Recognition of a charged helical surface on CP12

A helix that mixes charged side chains with small nonpolar ones poses an awkward problem for a binder. Charges must be paired in competition with water, while alanines offer only shallow surfaces to cover. The site on the bacterial protein CP12 was of this kind, with acidic and basic groups surrounding several alanines and a tryptophan.

The target sequence was: MSDIQEKIEQARQEAHAISEEKGATSPDAAAAWDAVEELQAEAAHQRQQKSETEPFFGDYCSENPDAAECLIYDD

The starting design, a 94-residue minibinder, was: SRRARRERRALREAKERLQRAVERMLRRNGGELSAESIRQAEQIIELADQPGADFDEVLDRLLDHLQSVLSDEAADQAREKLRSIRRFYRRQAQ

Predicted starting complex, target first:
């Protein structure tokens, strides 16, 4: 198991514990699941390091119009 | 309670978006997906209808499943899409 995958699993366990203690919709649970997401994004970044195309400042919304940051209602 | 009704409505709307997004992902990548993998994805989404369901946990399990059946590139796109649905859900549940 890679180091990043171990961190993801630990973050999942913490997010579950916080959700049980404080409620699934609590701000603390949301932050814990955000931490899981950040680690999953880092894992994706590590996989992509073999591809040497750097991200532009480009308009992400123009390339991904379904993204929540770009539209309130997706699909 | 009023908060509980708001949360149920937000969950239903988020689940509908999730179902459409997964269907789109599967169409784009369906040449490699077995019927069993598709059924498993649908079963994970239906966990959102269970009493006391944790939508963030449903999304996490779904992403883990999609990462196991999709290419790395498709799974990364799925991760971004599920993140957007989670943000939608959080906004609606407030």
């Amino acid at each position: 198991m890679s180091d990043i995958q171990e961190k993801i699993e630990q973050a999942r366990q913490e997010a579950h514990a916080i959700s049980e203690e404080k409620g699934a919709t609590s701000p603390d649970a949301a932050a814990a699941w955000d931490a899981v997401e950040e680690l999953q994004a880092e894992a994706a970044h590590q996989r992509q390091q073999k591809s040497e195309t750097e991200p532009f400042f480009g308009d992400y919304c123009s390339e991904n119009p379904d993204a929540a940051e770009c539209l309130i209602y997706d699909d | 309670s009023r908060r509980a009704r708001r949360e149920r409505r937000a969950l239903r709307e988020a689940k509908e978006r999730l179902q459409r997004a997964v269907e789109r992902m599967l169409r784009r990548n369906g040449g490699e997906l077995s019927a069993e993998s598709i059924r498993q994805a649908e079963q994970i989404i239906e966990l959102a209808d269970q009493p006391g369901a944790d939508f963030d946990e449903v999304l996490d399990r779904l992403l883990d499943h999609l990462q196991s059946v999709l290419s790395d590139e498709a799974a990364d796109q799925a991760r971004e899409k599920l993140r957007s649905i989670r943000r939608f859900y959080r906004r609606q549940a407030q």

Nothing here was measured: every structure and every effect on binding was a computed prediction.

Helix 3 of the binder presented acidic residues to the target's R12, H16 and W33, while helix 4 presented arginines to the target's D34 and E37. Each mutant was made from the incumbent, the best design so far, and compared with it. All mutations were in the binder.

For binding to the target, R79Y+K81F+R90K was predicted to be harmful. The binder's R79 had rested against target Q40 and A41, and its R90 had covered target A30 and hydrogen-bonded to the backbone of A24; K81 had no steady contact. The mutant could not be placed reliably. Losing the arginines' reach and hydrogen bonding may have mattered, but the mutations could not be judged separately.

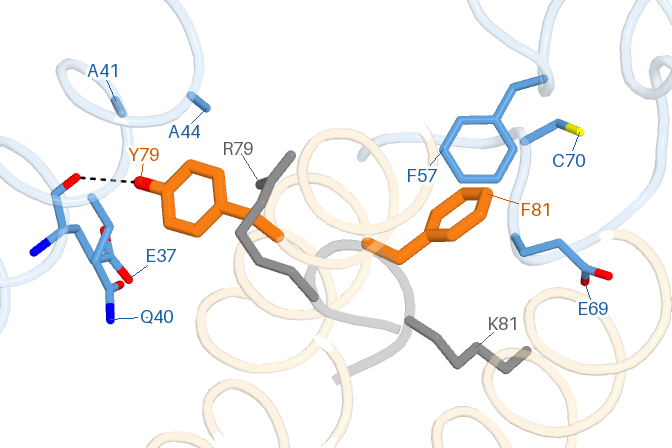
R79Y and K81F near target E37, Q40 and A41, with old side chains in gray, new ones in orange and target residues in blue. The close-ups each come from a single predicted structure, whose polar contacts are dashed; the text goes by what most predictions agree on, which may be fewer bonds.

The computed verdict on R20I+A21N+K81Y was reduced binding. The binder's R20, in helix 1, had only grazed D74 in the target's tail, and neither A21 nor K81 had a regular partner. These sparse contacts did not explain why the mutant lacked a dependable binding mode.

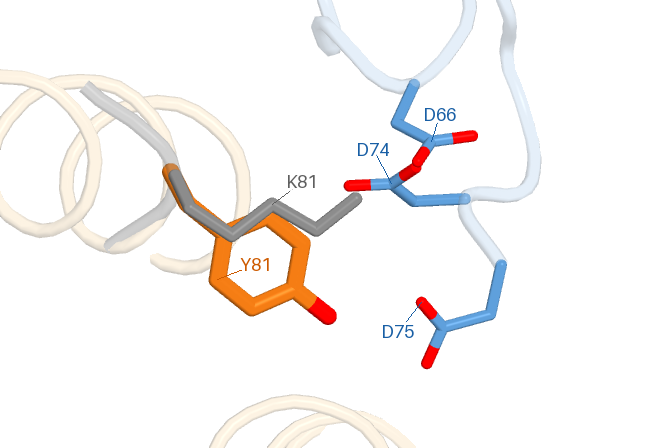
K81Y, overlaid on the earlier design's pose, with target D66, D74 and D75.

Per the model, R20Y probably impaired recognition of the target. Tyrosine removed a positive charge near the target's acidic tail, and no convincing complex emerged. The arginine's touch on target D74 had been so faint, however, that it made a doubtful explanation.

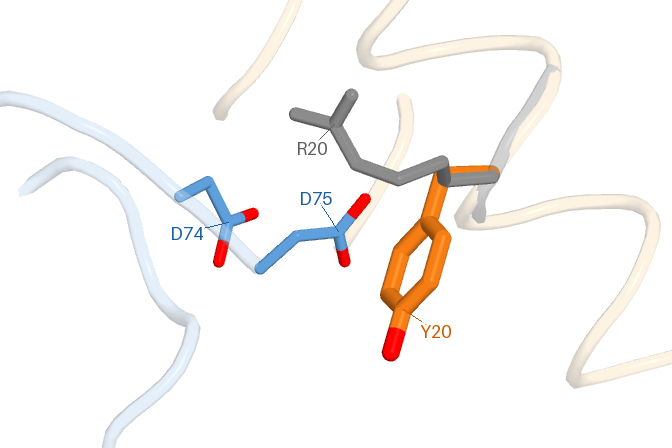
R20Y, overlaid on the earlier design's pose, with target D74 and D75.

With R87Q, the modelled hold of the binder on the target loosened. The binder's R87, in helix 4, had formed a salt bridge with target E37, whereas the mutant's placement was uncertain. Glutamine can donate hydrogen bonds but has no charge, which suggested that charge pairing at this acidic patch helped to seat the starting design.

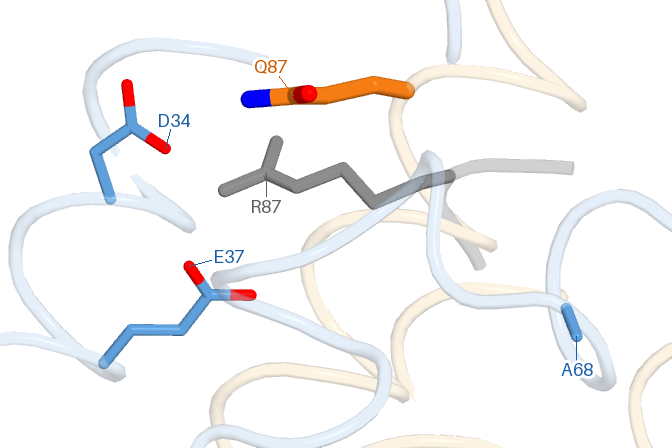
R87Q with target D34 and E37.

The R20L+D54S+D76N variant of the binder roughly kept its predicted affinity. The binder's loop residue D54 had hydrogen-bonded to target S19, and its D76 had paired with target R47 and Q48. In a shifted pose, S54 merely brushed target A24 and W33, N76 brushed A44 and Q48, and L20 had no steady partner. The old polar bonds thus appeared dispensable in this combination, but the mutant was not adopted.

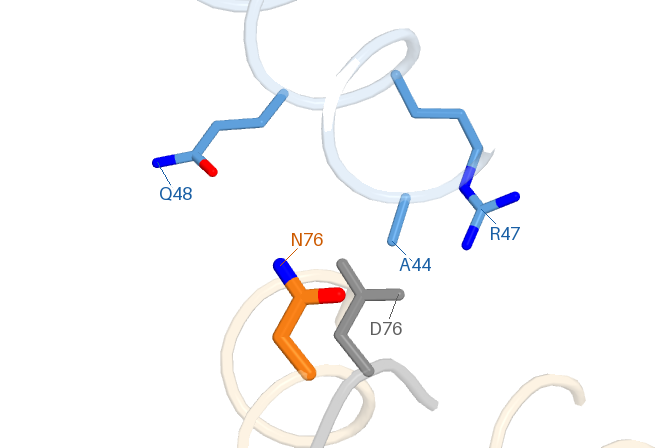
D76N with target A44, R47 and Q48.

For binding to the target, D54K+F88L+Q92M was harmful in the prediction. A long, positive lysine replaced the short aspartate that had met target S19 and A24, and no reliable pose remained. It may have fitted poorly there, although the helix 4 mutations, at positions without steady target contacts, could have acted through the binder's fold.

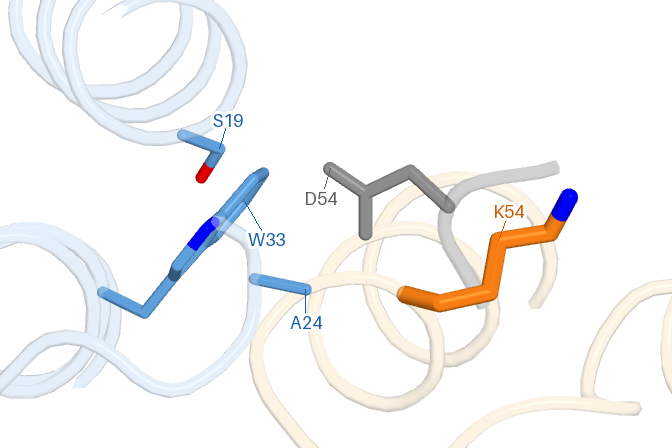
D54K with target S19, A24 and W33.

The predicted verdict on R3N+F88D+R90Y was reduced binding. Of the binder residues replaced, only R90 had engaged the target, at A24 and A30. The mutant's orientation was unresolved. Tyrosine might have failed to reproduce the arginine's backbone hydrogen bond, or exchanging phenylalanine for a charged aspartate might have unsettled helix 4.

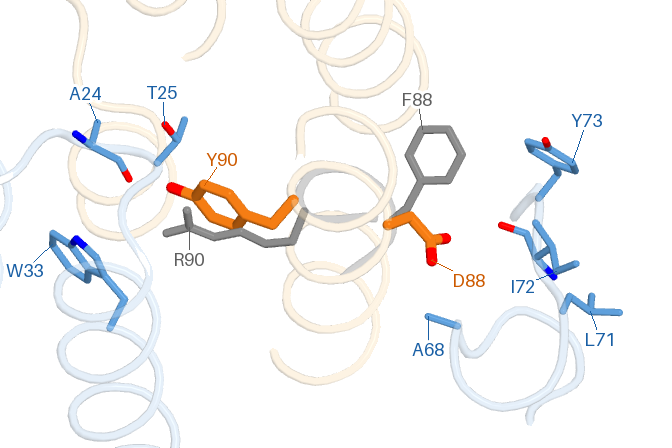
R90Y and F88D, overlaid on the earlier design's pose, with target A24, T25 and W33.

According to the model, E57N+D76W+Y89F probably impaired recognition. The binder's E57 had lain against target H16 and W33, its D76 had paired with target R47, and its Y89 had skimmed target T25. No credible arrangement replaced these contacts. Since D76N had been tolerated in another combination, the missing salt bridge seemed an insufficient cause; the bulk of tryptophan or either accompanying mutation could have contributed.

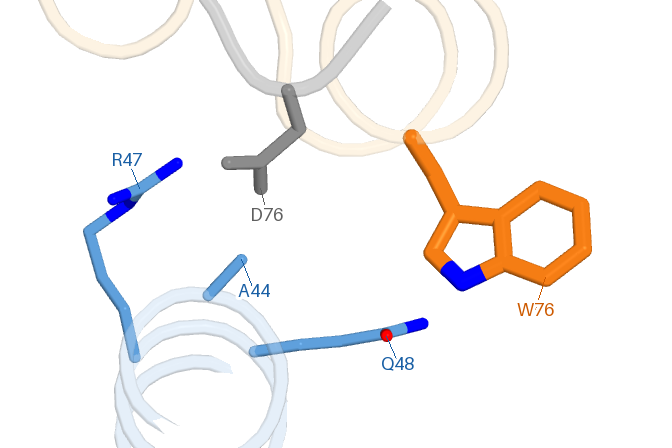
D76W with target A44, R47 and Q48.

With D56Y, the binder's predicted hold was essentially unchanged. Its D56, in helix 3, had lain against target W33. Tyrosine covered both W33 and A30, and as the pose shifted, the binder's D54 gained a hydrogen bond to W33. An aromatic ring was chemically reasonable on this nonpolar patch, but it brought no net advantage and was not retained.

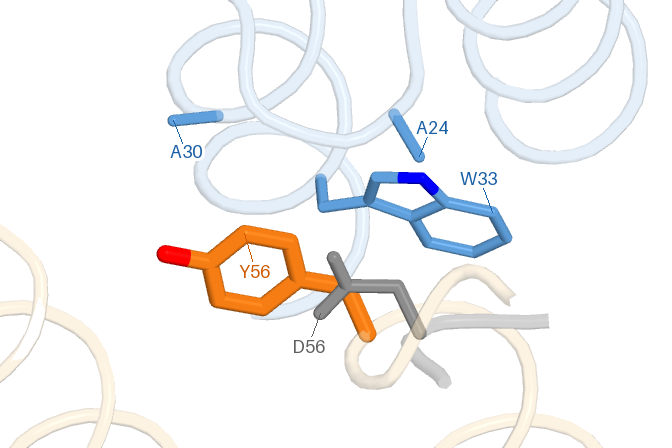
D56Y with target A24, A30 and W33.

The R24Y variant kept about the same computed affinity. The binder's R24, in helix 1, had no steady target contact. In an altered pose, tyrosine hydrogen-bonded to the backbone of target F56 and leaned on target F57, while the binder's Q77 also met that F56. These additions outside the main site did not displace the incumbent.

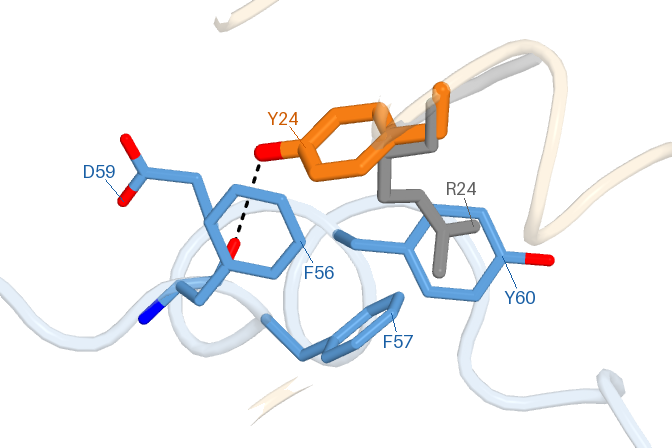
R24Y with target F56 and F57, the old binder overlaid on the new pose.

For modelled binding, A21M+K81V+Q92A was harmful. None of the original binder residues had touched the target consistently, yet the mutant had no well-defined pose. The contacts offered no explanation, although valine's low helix propensity raised the possibility of an effect on the fold.

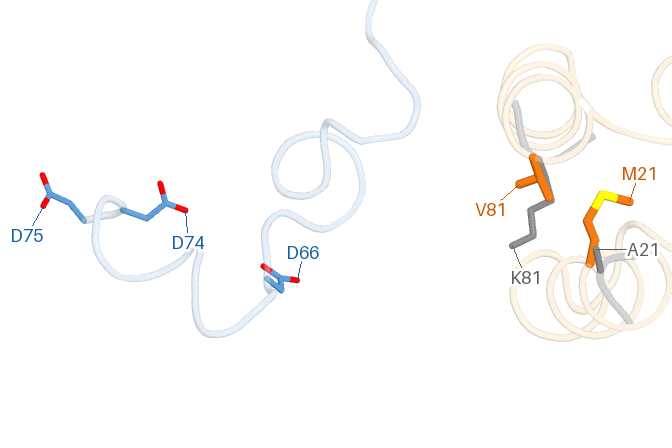
K81V and A21M with target D66, D74 and D75.

The computed verdict on E57D was improved binding. The binder's glutamate had rested on target H16 and W33 without a hydrogen bond; aspartate stayed against H16 and formed one with it. Shortening the side chain by a methylene preserved the charge and probably put the carboxylate at a better distance from the imidazole. This mutant became the incumbent.

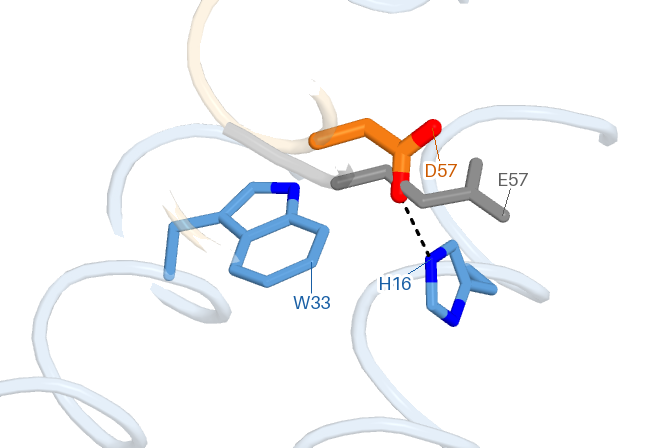
E57D with target H16 and W33.

Per the model, D56F probably impaired recognition of the target. The binder's aspartate had contacted target W33, a plausible partner for phenylalanine, but the mutant could not be positioned with confidence. Given the tolerance of tyrosine in the starting design, ring size alone was an unlikely cause. The incumbent kept only E57D.

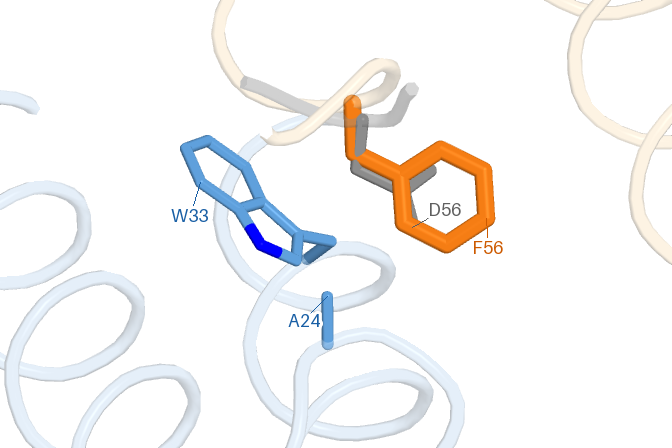
D56F with target A24 and W33.

With D56F+E80L+A93L, the predicted hold of the binder tightened greatly. Its F56 covered target A30 as well as W33, and L93, near the end of helix 4, reached target T25, which alanine had not steadily touched. L80, like the glutamate before it, had no regular target partner. The pose shifted, giving the binder's R79 a salt bridge with target E37 while its D76 lost the one with target R47.

Broader nonpolar coverage was a plausible source of the gain. Because D56F alone had been unfavorable, the result depended on one or both leucines, though their roles were not separated. All three mutations joined E57D in the new incumbent.

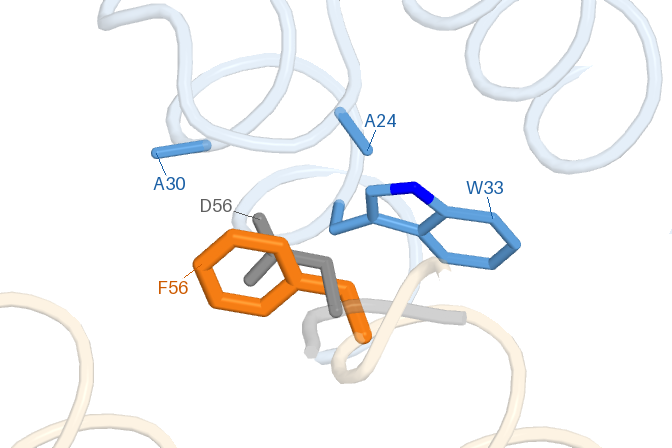
D56F with target A24, A30 and W33.

The R24Y+L63K+Y89K variant lost much of its predicted affinity. The binder's L63, in helix 3, had packed against target Q40, and its Y89 had lightly touched target T25; the mutant had no trustworthy pose. R24Y had been neutral in the starting design, so suspicion fell on the lysines, which put charges in place of largely nonpolar side chains. Neither was tested alone.

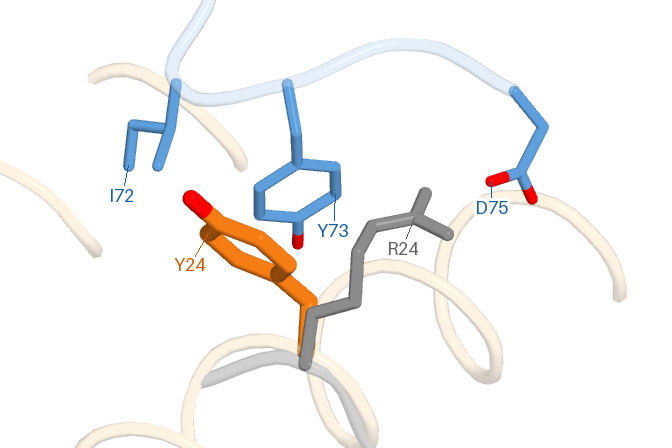
R24Y, overlaid on the earlier design's pose, with target I72, Y73 and D75.

For binding to the target, Y89V was predicted to be very harmful. Valine lost the tyrosine's slight contact with target T25, and the binder's E7 also ceased to pack against T25. The binder's R90 gained packing on target A31 and D34, and its D76 recovered the salt bridge to target R47, without making up the loss. Tyrosine may have supported the binder's structure around T25, a role for which a small, β-branched residue would be ill suited.

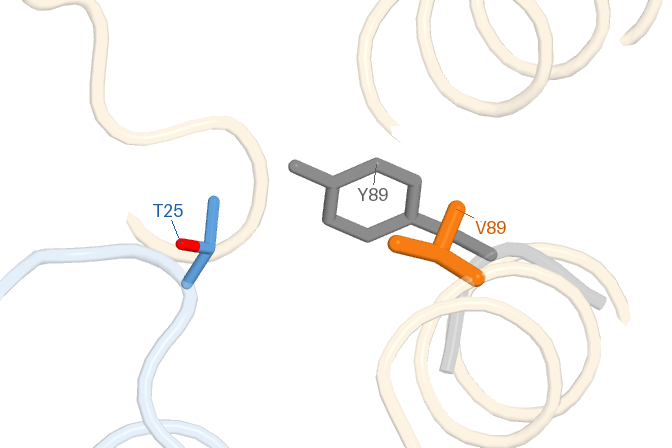
Y89V with target T25.

The model's verdict on R20I+A21L+R83Q was reduced binding. Binder positions 20 and 21 had no steady target contacts before or after. The binder's R83, however, had packed against target E37 and formed a salt bridge with it, whereas glutamine scarcely reached it. The bridge from the binder's R79 to E37 also disappeared, though its D57 gained packing on target H16. Weaker charge pairing was the likeliest explanation, although R83Q was not isolated.

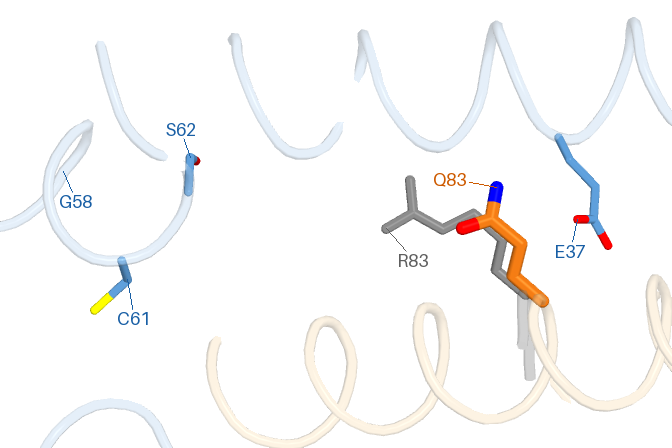
R83Q with target E37.

Per the model, R20Y probably left recognition of the target intact. Neither arginine nor tyrosine made a steady target contact in this background, and the incumbent stood. The same mutation had been unfavorable in the starting design, so its effect appeared to depend on the rest of the binder.

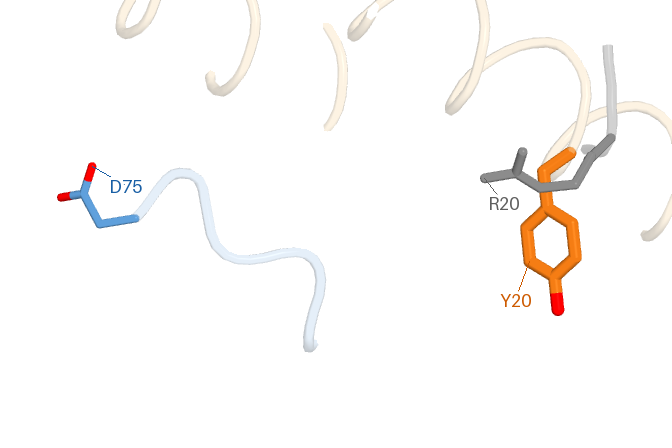
R20Y with target D75.

The best design overall carried D56F+E57D+E80L+A93L. Its predicted binding was far better than that of the start, and its interface was modelled with confidence.

Its sequence was: SRRARRERRALREAKERLQRAVERMLRRNGGELSAESIRQAEQIIELADQPGADFFDVLDRLLDHLQSVLSDEAADQARLKLRSIRRFYRRQLQ

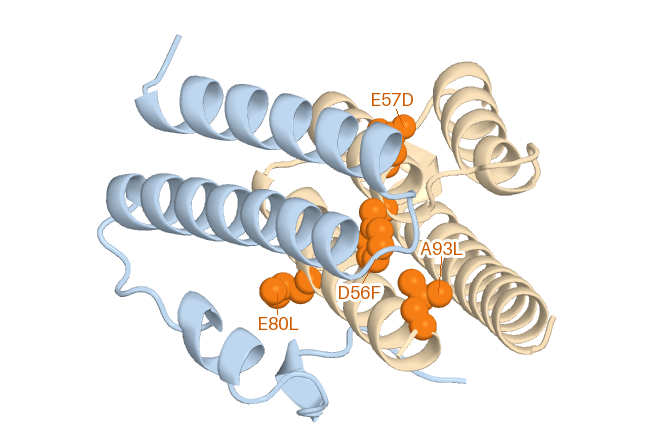
The whole final complex, with the target in pale blue, the binder in pale orange and side chains that differ from the start as orange spheres.

The predictions favored a binder that matched each part of this surface with its own chemistry. Helix 3 supplied acids: the short D57 for target H16, and D60 and D64 for target R12. The binder's D60 and L63 also met target Q40. Helix 4 supplied arginines at positions 79, 83, 86 and 90 for the target's D34 and E37. The binder's E7 and D54 added hydrogen bonds to target T25 and S19, although those of E7 and the R12 pairings were never tested by direct mutation.

Nonpolar coverage was favored as a combination, with the binder's F56 over target A30 and W33, its L93 against target T25, and L80 accompanying them. The predictions argued against introducing F56 alone, replacing the binder's Y89 with valine and, less conclusively, neutralizing the arginines facing target E37 or placing lysines at binder positions 63 and 89. Contacts with target R47 or with residues beyond the main site showed no clear benefit. The preferred surface offered acids to the target's R12 and H16, arginines to its acidic patch, and nonpolar side chains to its W33, A30 and T25.